# Editing a minibinder against TusB

The target is TusB, a sulfurtransferase complex subunit from Paraphotobacterium marinum.

Target sequence: MEVLVLLHLVFNSSYKTATTLELIDFVIPNDAIIFIEDGVYNILNDSLLDKLQATTKSIYYLENDVVARGLMPKIKERALINYLDLVRLTENNSQIISW

The starting binder has 66 residues: SRVTREDIRALLRIGRIIQRAYPDEEFGEVLARMEERFEEMSDDDDLEPFARYIQRVFREFLESLQ

Computed backbone of the complex, before any changes:
């Protein structure tokens, strides 16, 4: 039995783009979520992250964007990835959805 | 496991993000040719070999920086 795994690339902050919150309704178990560019600001939205974490454990932040925006103090135990990890995640998933 | 046109668009966007982080003329030229080839492809084309090619080029470029 094969489970379809979607990769959600989140480029936008829920603070600037309210449609980003629709991600909650589309994510299913075993999907991967990667916060990129301004999307890394979503680390500050505990309500969003709590709901996403209830659905999938595969939630990642692109390190270069976190560092560039001064968000390293907020990362703590969250999963940082580099560009190689990003490419490999695209290899492991059947479809990519952008937010 | 069918690759869609949206998958290719996402990969190409990732390529431009990589290029911005690590500027490189040759990588930029390859990426531009990928974009041109994509515009010429149709819904009937099998996109999986193209996606694998894109991913391989990105991985090889990033590994060369290590």

The site on TusB spans a helical stretch from Tyr83 to Glu91, strand residues including Leu9, Ile36 and Ile96, and the loop residues Phe11 and Glu37. The binder faces it with helices 1 and 3. All structures and outcomes here are computed predictions, not measurements. Each step edits the running best and is compared with it.

## Step 1: R2P

What does R2P do in the binder's opening loop?

Result: It ranks far lower. Arg2 has no steady contact with TusB, yet the proline variant finds no reliable pose. Proline may restrict the backbone ahead of helix 1, but the contacts offer no explanation.

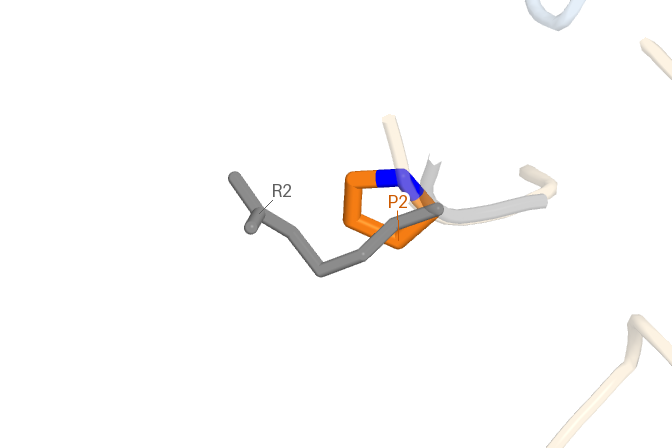
R2P, with no target residue close enough to draw; close-ups show the old side chain in gray, the new in orange and target residues in blue. These views use one predicted model apiece and draw its polar contacts as dashes; the text counts only contacts that most of the models share.

## Step 2: R13A

How does the binder fare with R13A in helix 1?

Result: The modelled interaction gets weaker. Arg13 packs against the target's Phe11 and forms a salt bridge with its Glu37. Alanine still touches Phe11, so the cost probably comes from losing arginine's charge or reach.

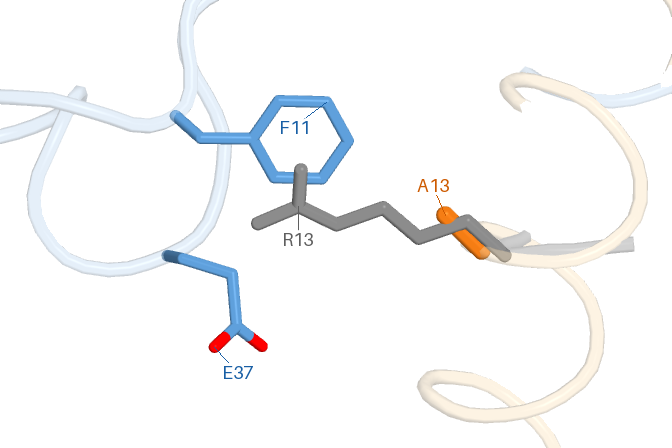
R13A with target residues Phe11 and Glu37.

## Step 3: R52Q

What follows from R52Q in helix 3?

Result: It is predicted to weaken binding greatly. Arg52 only grazes the target's Glu91, while glutamine makes no steady contact and the pose shifts. A positive charge near that glutamate may matter more than the faint contact suggests.

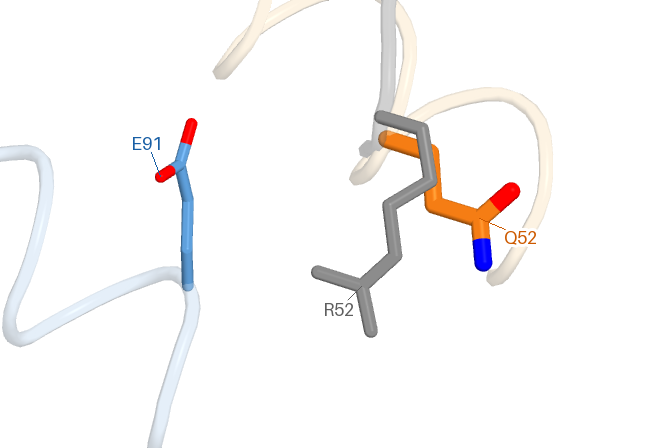
R52Q with target residue Glu91.

## Step 4: Q55L

What happens with Q55L, also in helix 3?

Result: The edit is expected to reduce affinity sharply. Gln55 hydrogen-bonds to the backbone and side chain of the target's Thr90 and packs against Glu91. Leucine touches both residues but cannot make those bonds, and the pose moves, suggesting that they help position the helix.

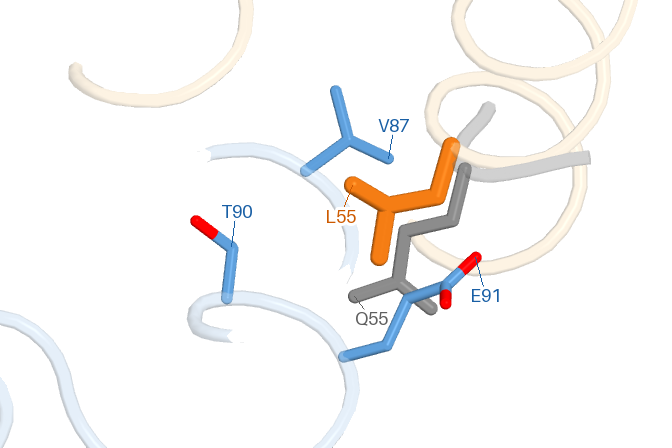
Q55L with target residues Val87, Thr90 and Glu91.

## Step 5: R52N

And R52N, with a shorter amide at position 52?

Result: This ranks much lower. Arginine's light touch on the target's Glu91 gives way to a complex with no dependable pose. Both neutral amides fare poorly, consistent with a need for arginine's charge or length.

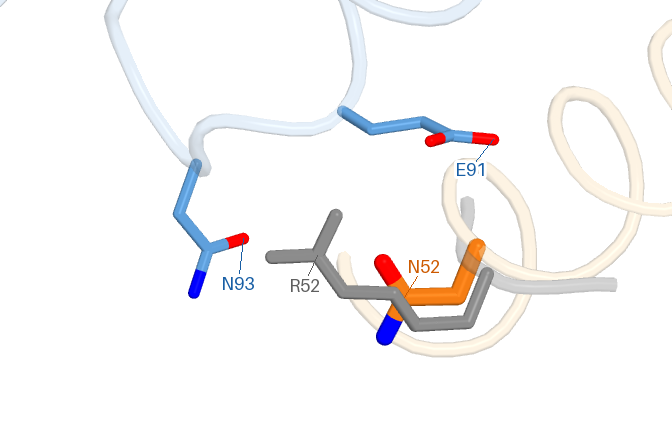
R52N with target residues Glu91 and Asn93.

## Step 6: L62N

What is the effect of L62N, late in helix 3?

Result: It is computed to be highly unfavorable. Leu62 rests against the target's Tyr83 and Leu84, and with asparagine the binder cannot be placed with confidence. A small polar amide is probably a poor partner for this hydrophobic surface.

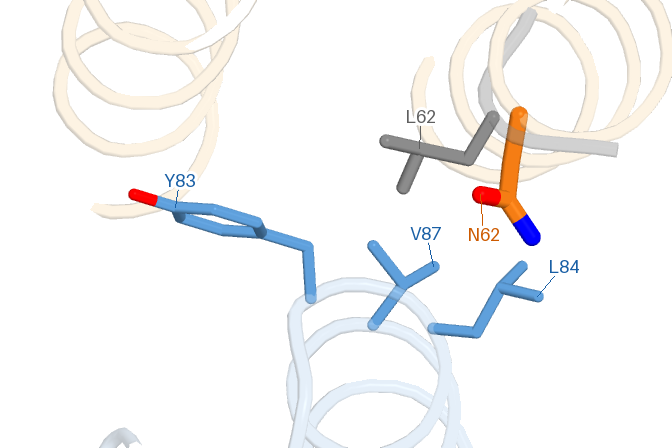
L62N overlaid on the earlier design's pose, with target residues Tyr83, Leu84 and Val87.

## Step 7: F58M

How does F58M in helix 3 compare?

Result: It is expected to enhance affinity, and becomes the running best. Phenylalanine and methionine both pack against the target's Val87. The flexible methionine may fit around valine better than a rigid ring, though the contacts alone do not show why.

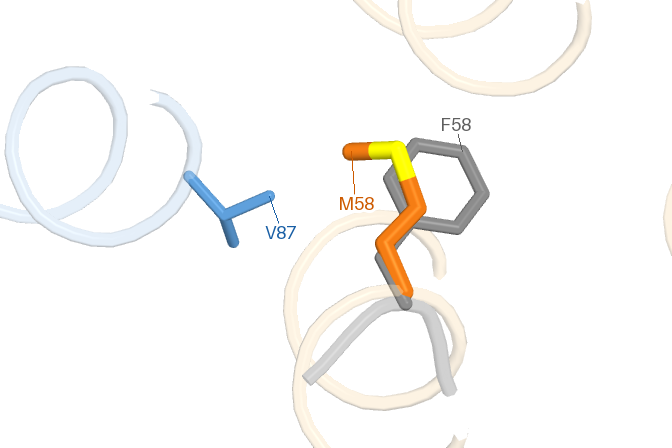
F58M with target residue Val87.

## Step 8: L62W

What does L62W do with a larger side chain in helix 3?

Result: The modelled interaction gets much weaker. Tryptophan keeps leucine's contacts with the target's Tyr83 and Leu84 and adds Asn82. However, binder Ile17 loses Tyr83, and binder Glu63 loses both Leu84 and its salt bridge with Arg88. The bulky ring may crowd its neighbors away from the target.

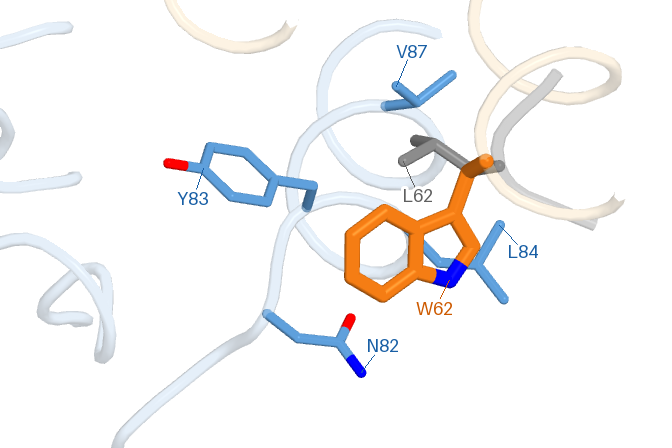
L62W with target residues Asn82, Tyr83, Leu84 and Val87.

## Step 9: A21Q

What comes of A21Q in helix 1?

Result: The ranking barely moves, and the edit is not kept. Ala21 packs against the target's Tyr83. In a different pose, glutamine hydrogen-bonds to the backbone of the target's Ser94 and Ile96 and packs against Gln95 and Ile96. These contacts come with another way of docking, so they are not additions to the existing interface.

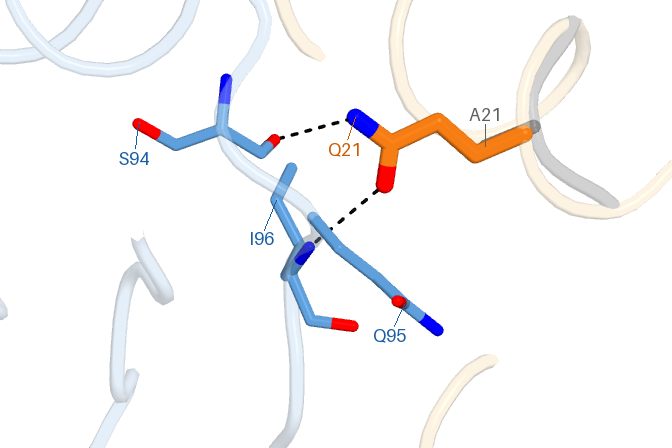
A21Q with the old binder overlaid on the new pose, beside target residues Ser94, Gln95 and Ile96.

## Step 10: R33E

How does the charge reversal R33E in helix 2 fare?

Result: It is predicted to strengthen binding and joins F58M in the running best. Neither residue has a steady contact with TusB, but binder Arg59 regains the packing against the target's Leu84 seen in the starting design. The benefit is presumably indirect, perhaps through the binder's charge balance or helix arrangement.

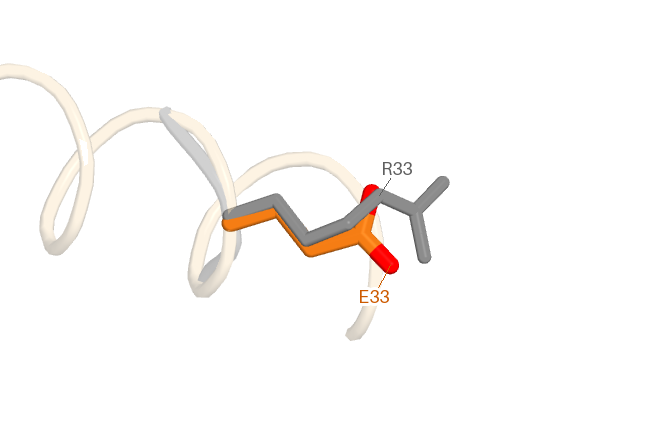
R33E, with no target residue near enough to draw.

## Step 11: A21I

What about A21I, a branched side chain in helix 1?

Result: Predicted binding is about the same, so alanine stays. The pose again differs, with isoleucine against the target's Ser94 and Ile96 instead of Tyr83. This alternative placement brings no evident advantage.

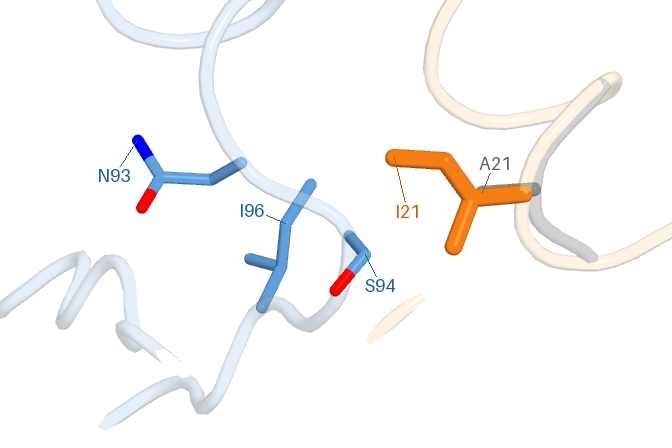
A21I with the old binder overlaid on the new pose, beside target residues Asn93, Ser94 and Ile96.

## Step 12: L62H

How does L62H in helix 3 turn out?

Result: It ranks far lower. Like leucine, histidine touches the target's Tyr83 and Leu84, but binder Glu63 loses contact with Leu84. Taken with asparagine and tryptophan, this suggests that the position needs both leucine's moderate size and its nonpolar character.

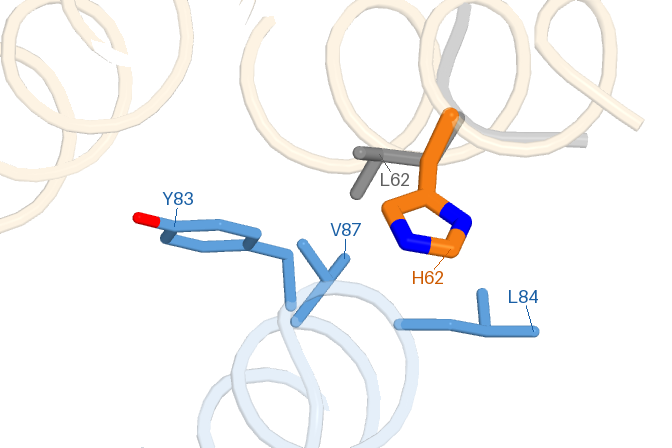
L62H with target residues Tyr83, Leu84 and Val87.

## Step 13: Y22R

What does Y22R do in the loop after helix 1?

Result: A large reduction in affinity is expected. Tyr22 packs against the target's Tyr83, whereas arginine finds no steady partner. The aromatic ring seems to provide packing that a flexible, charged chain does not.

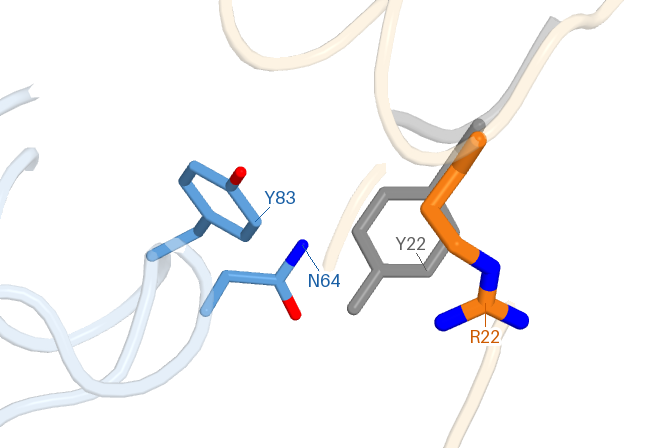
Y22R with target residues Asn64 and Tyr83.

## Step 14: R13L

What happens when R13L makes this helix 1 position hydrophobic?

Result: The edit is computed to be strongly unfavorable. Leucine keeps the contact with the target's Phe11 but cannot form a salt bridge with Glu37, and binder Leu62 loses the target's Leu84. As with alanine, touching Phe11 appears insufficient to replace a long, charged side chain.

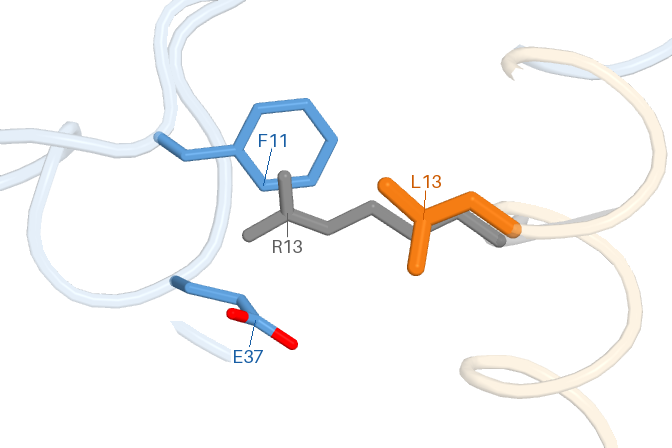
R13L with target residues Phe11 and Glu37.

## Step 15: I14H

How does I14H in helix 1 affect the complex?

Result: It is predicted to weaken binding severely. Ile14 sits against the target's Leu9 and Leu86, and the histidine variant has no well-defined pose. A flat, polar ring probably fits badly among these aliphatic side chains.

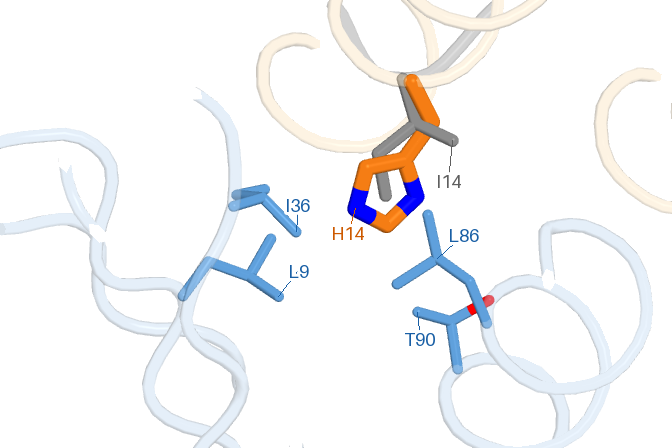
I14H with target residues Leu9, Ile36, Leu86 and Thr90.

## Step 16: Y22E

And Y22E, placing a negative charge in the loop?

Result: The modelled interaction becomes far weaker. Glutamate gives up tyrosine's packing against the target's Tyr83, and binder Arg59 loses the target's Leu84. Since either charge fares badly, the missing ring is the likelier common cause.

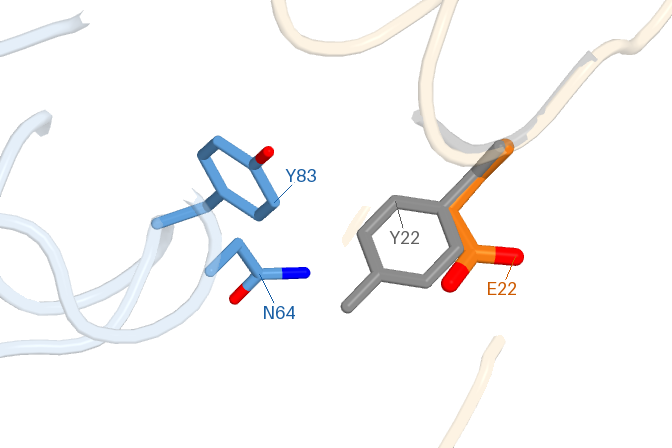
Y22E with target residues Asn64 and Tyr83.

## Step 17: A10N

What follows from A10N in helix 1?

Result: It ranks higher and is carried forward with F58M and R33E. Asparagine keeps alanine's packing against the target's Ile96 and adds a hydrogen bond to that residue's backbone, a plausible source of the gain. Binder Ile17 also picks up the target's Ile36. Binder Arg13 loses its salt bridge with the target's Glu37, so that pairing may be only part of what arginine offers.

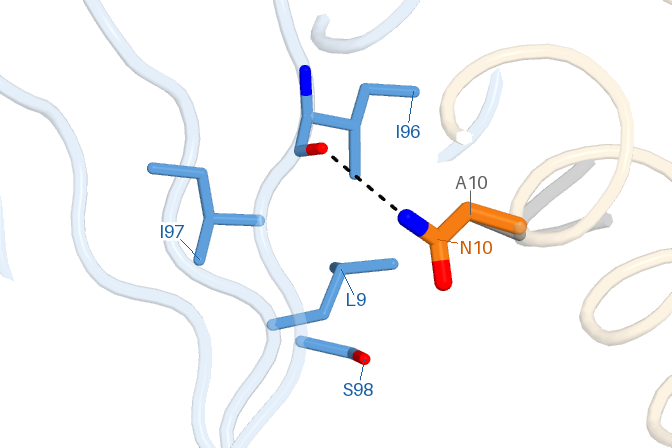
A10N with target residues Leu9, Ile96, Ile97 and Ser98.

## Step 18: D43E

What does D43E do in a binder loop?

Result: Expected affinity is essentially unchanged, and the edit is not adopted. Neither aspartate nor glutamate makes steady contact with TusB, and the charge is conserved.

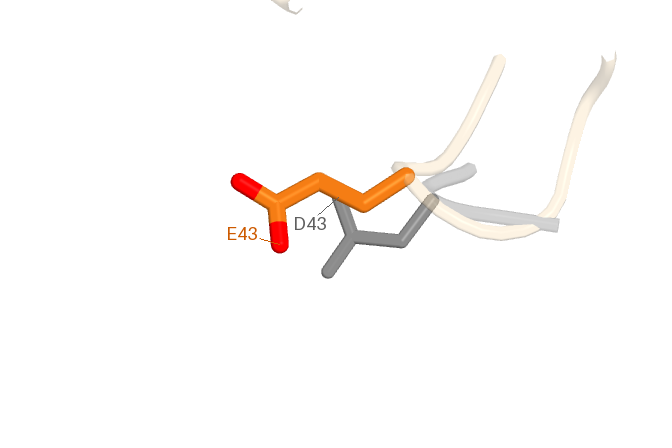
D43E, with no target residue within drawing range.

## Step 19: A21M

How does A21M in helix 1 compare?

Result: It ranks about level, leaving the running best in place. Methionine packs against the target's Tyr83 as alanine does. Binder Asp7 gains contact with the target's Gln95 while binder Ile17 loses Ile36, changes that may offset each other.

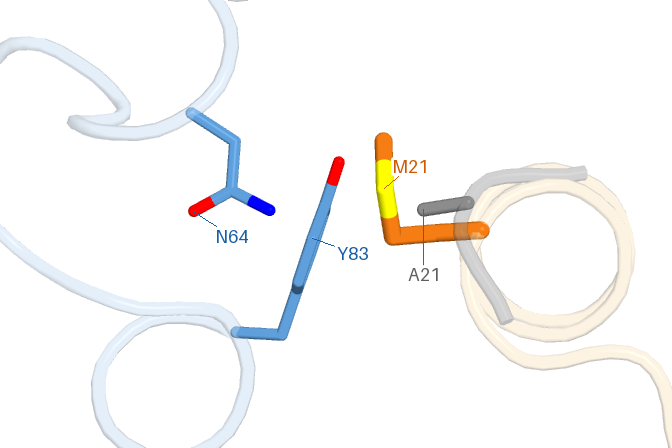
A21M with target residues Asn64 and Tyr83.

## The resulting design

The overall best carries A10N, R33E and F58M. It ranks far higher than the starting design, and its interface is predicted with confidence.

Final sequence: SRVTREDIRNLLRIGRIIQRAYPDEEFGEVLAEMEERFEEMSDDDDLEPFARYIQRVMREFLESLQ

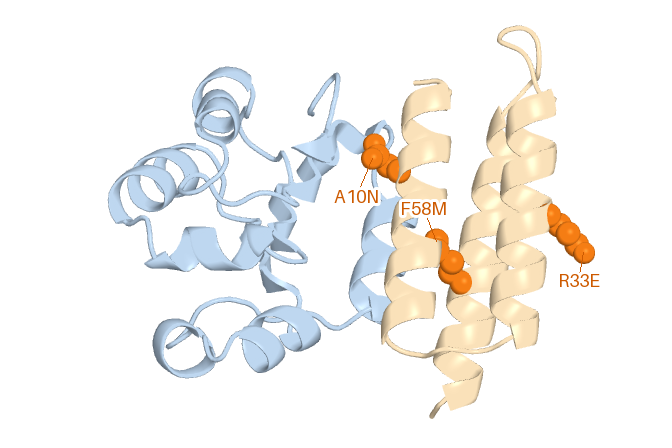
The final complex, with the target in pale blue, the binder in pale orange and side chains that differ from the start as orange spheres.

## What does TusB want from a binder?

The predictions favor a hydrophobic center with well-fitted side chains: binder Ile14 against the target's Leu9 and Leu86, Met58 against Val87, Leu62 against Tyr83 and Leu84, and the Tyr22 ring against Tyr83. Binder Leu11, Ile17 and Ile18 add packing but are not tested by any edit.

Around that center, they favor amides placed for hydrogen bonding, with binder Asn10 reaching the target's Ile96 backbone and Gln55 reaching Thr90. They also favor arginine at binder positions 13 and 52, near the target's Glu37 and Glu91, even without a steady salt bridge. Away from the interface, glutamate is preferred to arginine at binder position 33.

The predictions argue against polar replacements at binder positions 14 and 62, tryptophan at 62, charged residues at 22, leucine at 55 and proline at 2. Larger side chains at binder position 21 bring no predicted gain and can change the pose.